Student: How does a nanobody hold a site where charged side chains and exposed backbone are mixed with aromatic and aliphatic patches? The target is the bacterial UPF0386 protein Q644_13560.

Target sequence: MVHHPRRLMLVMVSIQALTTMNISRMEQRVLHVLAQGGYIRHLREDGRICDIECYTREGYLLSDCTMAIFQQLRRKRLIESRMGSPYRISLKGRENVRAQANNR

Starting nanobody, numbered sequentially along the chain: EVQLVESGGGLVQPGGSLRLSCAASGFTFSNYSMSWVRQAPGKGLEWIGRIFTRGGASYNPSLKSLVTISRDNSKNTLYLQMNSLRAEDTATYYCATDYGRYYGSGGPDYWGQGTTVTVSS

The two are predicted to dock like this:
Amino acid sequence: MVHHPRRLMLVMVSIQALTTMNISRMEQRVLHVLAQGGYIRHLREDGRICDIECYTREGYLLSDCTMAIFQQLRRKRLIESRMGSPYRISLKGRENVRAQANNR
Amino acid sequence: EVQLVESGGGLVQPGGSLRLSCAASGFTFSNYSMSWVRQAPGKGLEWIGRIFTRGGASYNPSLKSLVTISRDNSKNTLYLQMNSLRAEDTATYYCATDYGRYYGSGGPDYWGQGTTVTVSS
């Protein structure tokens, strides 16, 4: 009998939760913009992000990308930043955009 | 045509306060991040700060306690409040669009002509 340690089950559940997590309609819209080459600029105050602006690849402001939407996308690791650069879609984010296309 | 016109400069005593205005026209002001930049006589350009379209601002750390940037999108106007002014704050002050459209691009795209502030006892 092969035992499945609790650690392996927790890891598998965590991986599945990360790949099948709920993405709101507005989060999905922002992710689609980022997948097409958009980005999110951010401002920091005392080490914390205090404001953001989301832009399409063409440079148009996407006003629907609120701080709340940004924080959810960051928490879910669907967007990433390097060395304080603007946030862009992560690999996980691109995979979730494709997975969500059938869920409209 | 894009225009940025600064105003409110002049002579002010040390320790005084001054509010500069930047009137914008020829573009959708509410869609652009904006910056203030200054140049003291014989010096290079010094970035003061920027403000996002929704009003969040960040500042040059050396100036953060002395300045506040604000905007009124309904009046297409950008503001710079300066407090506790010193002789070293004597400069020409410019407003500019802050490349909110293209990360990694050079500095501001459009500049005003500037307004001069002289801090003198």
């Amino acid at each position: 009998m092969v035992h499945h340690p609790r650690r392996l089950m927790l890891v598998m559940v965590s991986i599945q939760a990360l790949t099948t997590m709920n993405i709101s309609r507005m989060e999905q819209r922002v992710l689609h913009v980022l997948a097409q080459g958009g980005y999110i600029r951010h401002l920091r105050e005392d080490g914390r992000i205090c404001d953001i602006e989301c832009y399409t690849r063409e440079g148009y402001l996407l006003s629907d990308c609120t701080m709340a939407i940004f924080q959810q996308l960051r928490r879910k690791r669907l967007i990433e930043s390097r060395m304080g650069s603007p946030y862009r879609i992560s690999l996980k984010g691109r995979e979730n955009v494709r997975a969500q296309a059938n869920n409209r | 045509e894009v225009q940025l016109v600064e105003s409110g400069g002049g002579l002010v005593q040390p320790g005084g306060s001054l509010r500069l205005s930047c009137a914008a026209s020829g573009f959708t002001f509410s869609n652009y991040s904006m910056s203030w930049v200054r140049q003291a006589p014989g010096k290079g350009l010094e970035w003061i700060g920027r403000i996002f379209t929704r009003g969040g601002a960040s500042y040059n750390p050396s100036l953060k306690s002395l300045v506040t940037i604000s905007r009124d999108n309904s009046k297409n106007t950008l503001y710079l409040q300066m407090n506790s002014l010193r002789a070293e704050d004597t400069a020409t002050y410019y407003c500019a669009t802050d490349y909110g459209r293209y990360y990694g691009s050079g500095g501001p795209d459009y500049w005003g002509q500037g307004t001069t502030v002289t801090v003198s006892s």

Tutor: It has to cover the greasy patches while finding partners for any polar groups it buries. All structures and outcomes here are computed, and would need checking by experiment.

Student: The first step is G55E/Y102R. Binder G55 in CDR2 grazes target D51, and the backbone of Y102 in CDR3 hydrogen-bonds to target Y39. Is complex formation favoured or disfavoured?

Tutor: Strongly disfavoured in the prediction, with no reliable placement of the binder. Glutamate may be repelled by target D51, but either edit could be responsible. The starting design remains the incumbent.

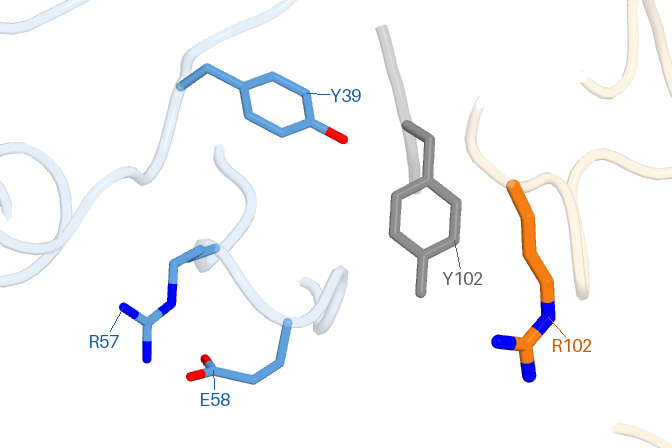
Y102R is overlaid on the earlier pose near target Y39, R57 and E58, with the old side chain gray, the new one orange and target residues blue. Dashes in these pictures mark polar contacts in a single prediction; the text follows the consensus of the predictions, so the two can differ.

Student: Binder F52 lies against target R41, H42, L43, D51, I52 and E53, and the G56 backbone bonds to target D51. Is binding up, down or flat after F52L/G56R?

Tutor: Predicted binding is far down, and no dependable pose emerges. Leucine probably covers less of these strands than the ring, and arginine may crowd the loop.

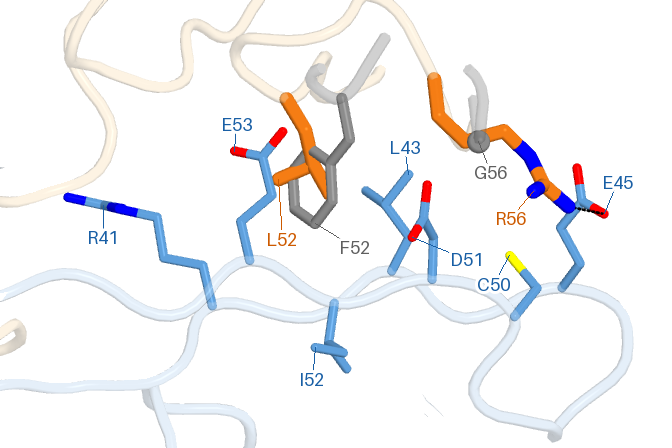
F52L/G56R is shown with target R41, L43, D51, I52 and E53.

Student: Binder G100 makes a backbone hydrogen bond to target Y39. Does G100P disrupt association?

Tutor: No, association is predicted to be promoted. Proline trades that bond for packing against target Y39, R41 and Y55. Its ring plausibly fills space that glycine leaves empty while stiffening CDR3. G100P joins the incumbent.

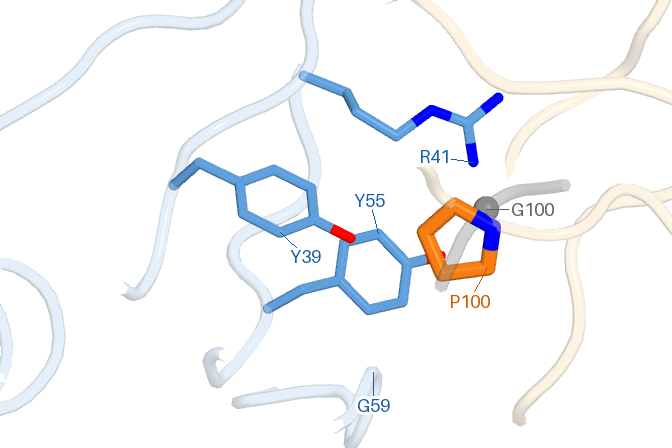
G100P is shown with target Y39, R41, Y55 and G59.

Student: In this incumbent, Y99 has no stable target contact, while Y102 rests against target Y39 and R88 and hydrogen-bonds to the latter. Would a Y99R/Y102P variant lose grip?

Tutor: No, its modelled grip tightens greatly, and both edits are carried forward. R99 only brushes target R41, P102 sits against target Y39, and binder S58 gains contact with target E45. Another proline may help shape CDR3, though this step cannot divide the credit.

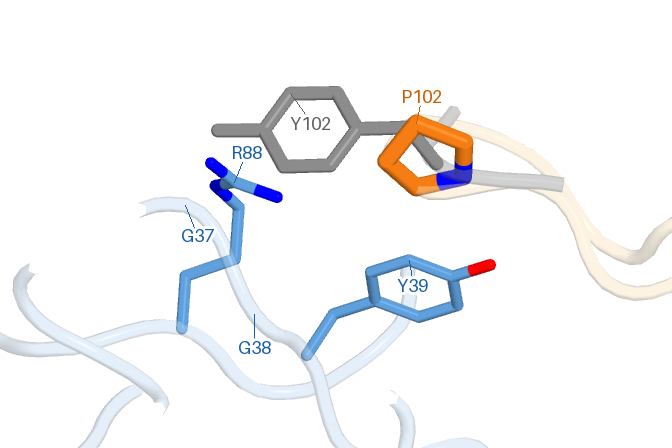
Y102P is shown with target G37, G38, Y39 and R88.

Student: P102Y restores tyrosine in place of the proline lying on target Y39. Is complex formation favoured or disfavoured?

Tutor: Heavily disfavoured, as computed. Tyrosine only skims target Y39 and R88. Binder S58 and Y59 lose target E45, and binder Y103 loses its bond to target R88. This isolates P102 as important, probably for seating the wider interface, and it stays.

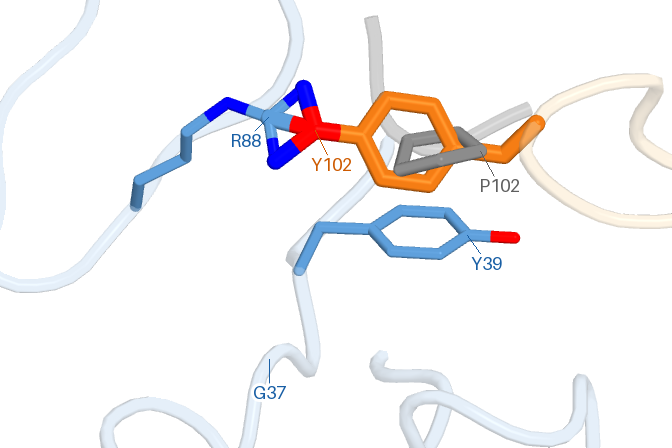
P102Y is shown with target G37, Y39 and R88.

Student: Both binder prolines touch target Y39, and P100 also meets target R41 and Y55. Up, down or flat after P100Y/P102V?

Tutor: Sharply down in the prediction. Both replacements still touch target Y39, and Y100 bonds to it through the backbone and reaches target R41 and P86. Yet binder S58 and Y59 lose target E45, and binder S105 loses target R41. Local contact apparently cannot replace the prolines' control of loop shape.

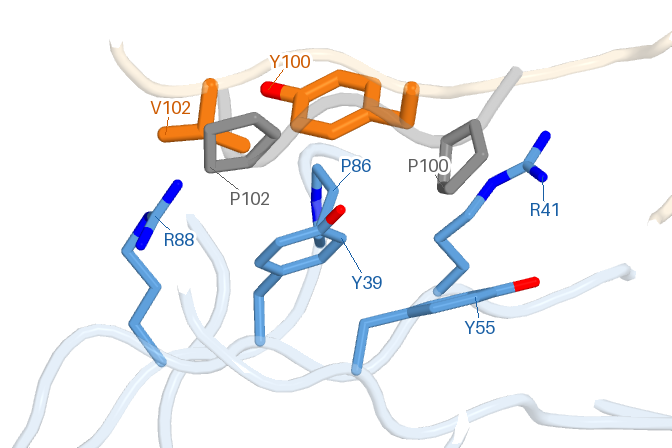
P100Y/P102V is shown with target Y39, R41, Y55, P86 and R88.

Student: Binder R54 hydrogen-bonds to the backbone of target I52, S63 and C65, while S58 lies on target L43 and E45. Does R54M/S58N disrupt association?

Tutor: Yes, predicted association is severely disrupted, leaving no trustworthy pose. Methionine cannot donate arginine's hydrogen bonds, a likely cause, although S58N may contribute.

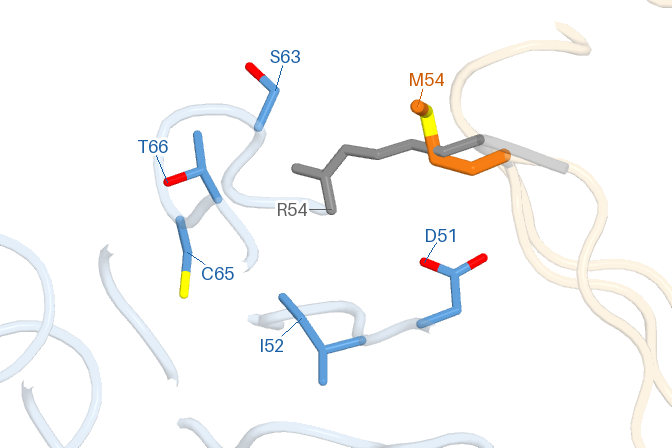
R54M is shown with target D51, I52, S63, C65 and T66.

Student: S58F/Y103R changes that same serine, along with binder Y103, which leans on and hydrogen-bonds to target R88. Would this variant lose grip?

Tutor: Yes, its expected grip loosens greatly. F58 keeps target L43 but not E45, and R103 finds no lasting partner. Binder Y59 also loses target E45, and binder K64 its salt bridge to target D46. The ring may be too bulky, and target R88 may repel the arginine.

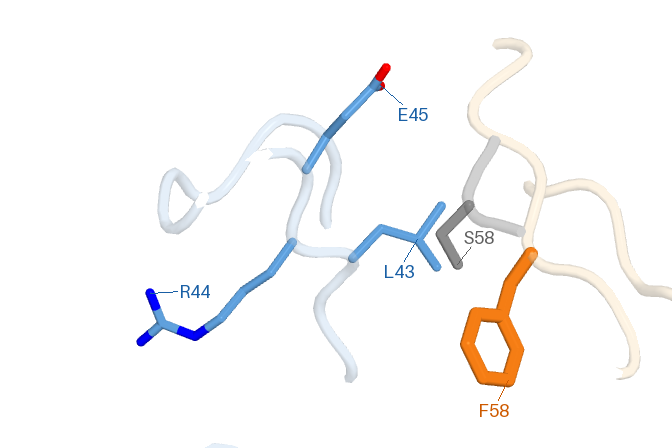
S58F is shown with target L43, R44 and E45.

Student: Binder G56 offers its backbone to target D51. Does G56F favour or disfavour the complex?

Tutor: It strongly disfavours the modelled complex. Phenylalanine presses on target D51 without the backbone bond. Binder R54 gains a salt bridge to that aspartate, but S58 loses target L43 and E45, and Y59 its bond to the latter. Bulk here seems to displace the neighbouring stretch of CDR2.

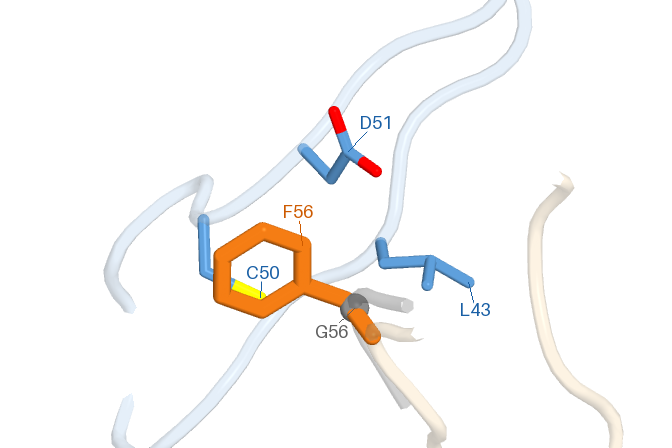
G56F is shown with target L43, C50 and D51.

Student: Binder S33 in CDR1 hydrogen-bonds to target E53. Binder R50 touches target L43 and sits near the like charge of target R41. Up, down or flat after S33N/R50Y?

Tutor: Far down by prediction, with no convincing placement. Any relief of repulsion may be outweighed by a poor fit of either new side chain, but there are no contacts to settle why.

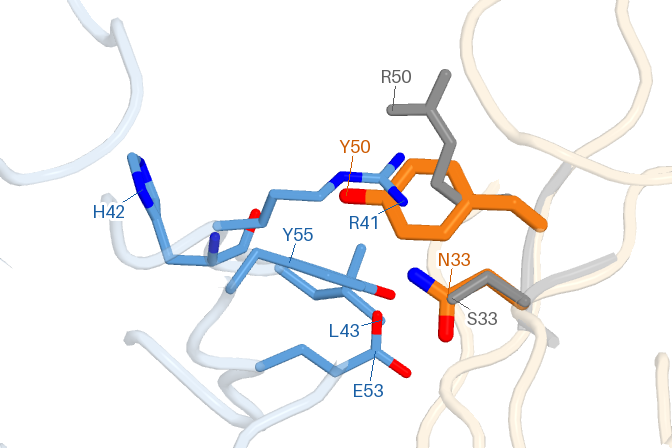
S33N/R50Y is overlaid on the earlier pose near target R41, H42, L43, E53 and Y55.

Student: F52R/P102M replaces the binder ring spanning the target strands and the proline on target Y39. Does it disrupt association?

Tutor: Yes, computed association suffers badly, and the pose is unresolved. Arginine would bring positive charge near target R41, while methionine frees the loop; either could hurt.

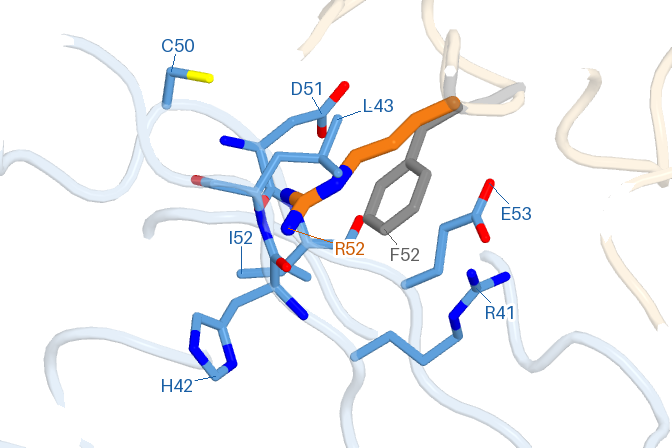
F52R is overlaid on the earlier pose near target R41, H42, L43, D51, I52 and E53.

Student: F52I/G55A changes that ring again, plus the binder glycine just touching target D51. Would this variant lose grip?

Tutor: Yes, its predicted grip is far looser, with no reliable arrangement. Branched isoleucine may be a poor substitute for a flat ring, or the turn may need glycine's flexibility.

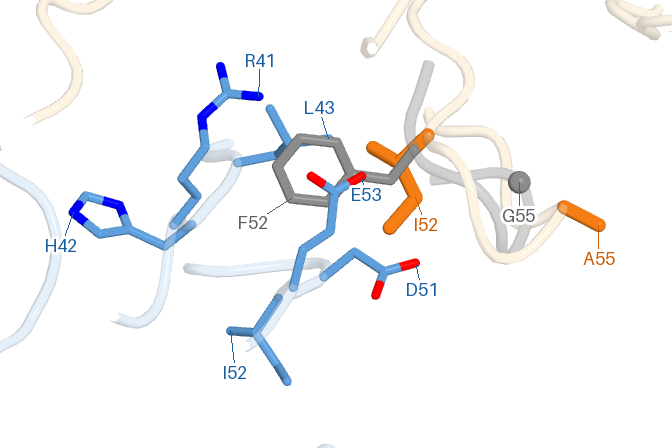
F52I/G55A is shown with target R41, H42, L43, D51, I52 and E53.

Student: With binder G56 bonded to target D51 and P102 resting on target Y39, is complex formation favoured or disfavoured by G56S/P102G?

Tutor: Disfavoured in the prediction, though less severely than with G56F. S56 touches and hydrogen-bonds to target D51, while G102 hardly reaches target Y39. Binder S33 and R54 gain polar contacts, but R50 loses target L43 and S58 loses target L43 and E45. The new bonds seemingly do not repay the lost packing.

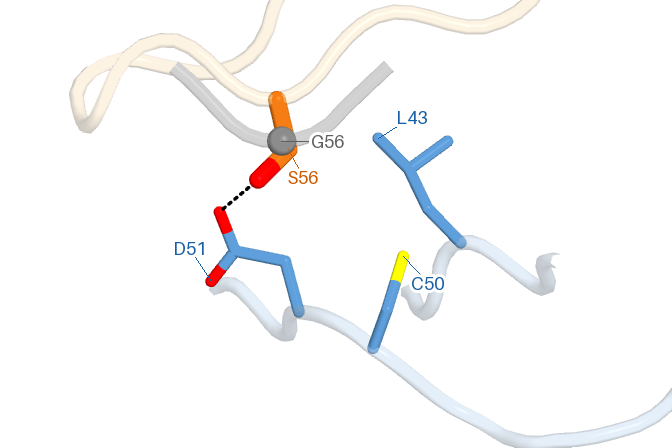
G56S is shown with target L43, C50 and D51.

Student: Binder R54 holds the target backbone, and G104 grazes target P86. Up, down or flat after R54T/G104V?

Tutor: Modelled binding is steeply down, without a credible pose. Threonine is probably too short to reproduce arginine's bonds, and valine could also strain CDR3.

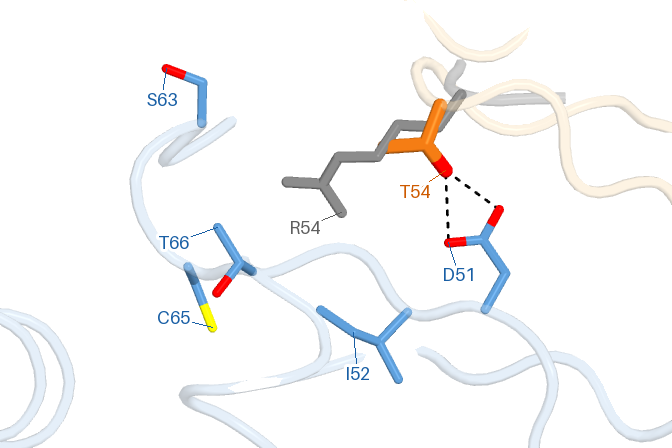
R54T is shown with target D51, I52, S63, C65 and T66.

Student: Binder T53 bonds to target E53 through backbone and side chain, and touches target L61. Binder R101 only brushes target Y39 and P86. Does T53S/R101G disrupt association?

Tutor: Yes, the predicted disruption is large. S53 keeps the bonds but loses target L61, and G101 gains a backbone bond to target Y39. Binder S58, Y59 and K64 all lose target E45. The missing methyl group or a floppier CDR3 could be responsible.

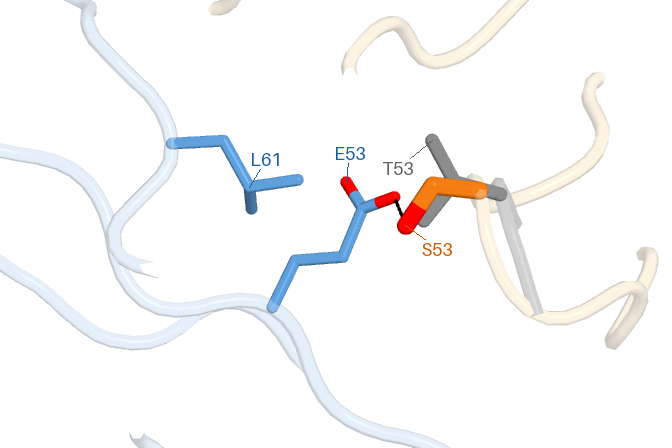
T53S is shown with target E53 and L61.

Student: R54L alone replaces the binder arginine bonded to the backbone of target I52, S63 and C65. Would it lose grip?

Tutor: Yes, its computed grip loosens drastically, and no pose is dependable. This isolates position 54: leucine has no side-chain donors, so it presumably leaves the target's carbonyls without partners.

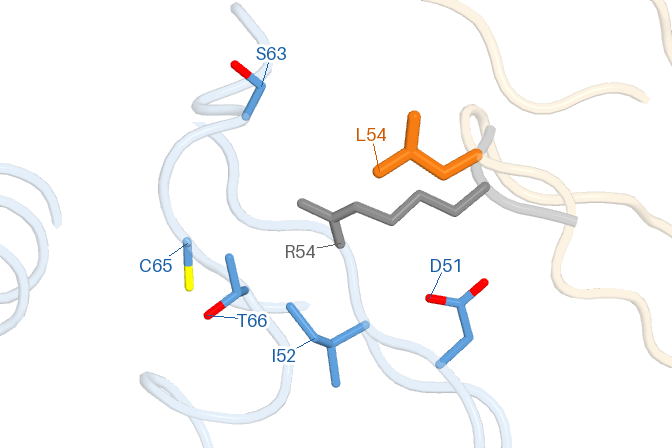
R54L is shown with target D51, I52, S63, C65 and T66.

Student: R54F/G104I changes that arginine and the binder glycine beside target P86. Is complex formation favoured or disfavoured?

Tutor: Strongly disfavoured by prediction, again without a settled placement. Phenylalanine likewise lacks donors, which probably explains it, though isoleucine may add to the damage.

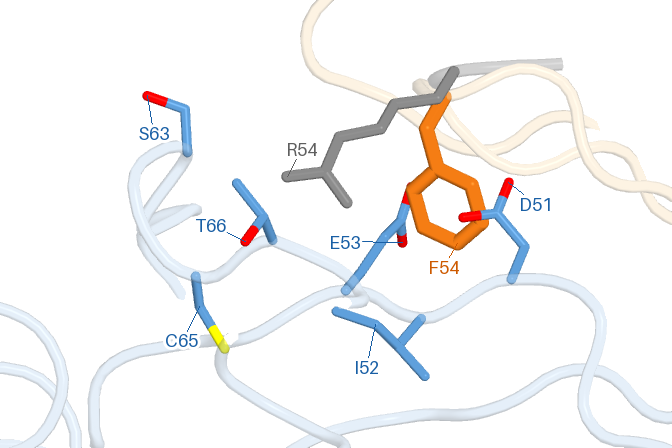
R54F is overlaid on the earlier pose near target D51, I52, E53, S63, C65 and T66.

Student: Which design comes out best overall?

Tutor: The incumbent carrying Y99R/G100P/Y102P. It is predicted to bind far better than the start, with moderate confidence in its interface.

Final sequence: EVQLVESGGGLVQPGGSLRLSCAASGFTFSNYSMSWVRQAPGKGLEWIGRIFTRGGASYNPSLKSLVTISRDNSKNTLYLQMNSLRAEDTATYYCATDRPRPYGSGGPDYWGQGTTVTVSS

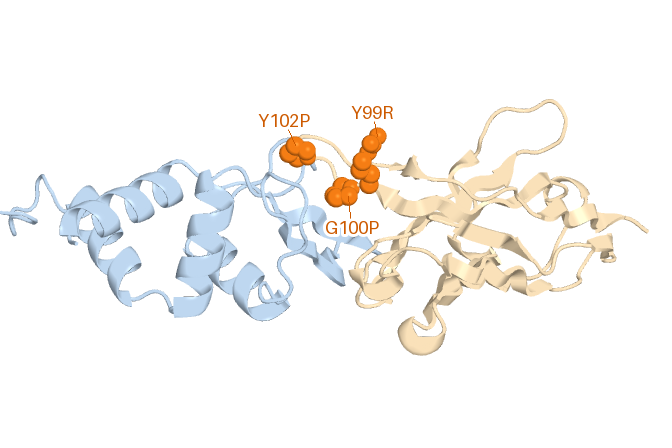
The final complex is shown with the target pale blue, the binder pale orange and the Y99R/G100P/Y102P side chains as orange spheres.

Student: So what does this target want from a binder?

Tutor: In CDR2, the predictions favour a flat aromatic at 52 across the target strands, threonine at 53 against target E53 and L61, and arginine at 54 donating hydrogen bonds to the target backbone. They favour glycine at 55 and 56 and a small residue at 58. Single edits support R54 and G56; the other preferences are inferred from paired edits.

In CDR3, they favour compact, rigid prolines at 100 and 102 around target Y39, each supported by a single edit. R99 comes along without demonstrated benefit. The best design also pairs binder Y103 with target R88, binder D98 with target R41, binder S33 with target E53, and framework K64 with target E45 and D46.

The predictions argue against hydrophobic replacements at 54, bulk at 56 and giving up the prolines. They also warn against gaining a local contact while binder S58 and Y59 slip away from target E45, a loss that recurs among the designs expected to bind more weakly.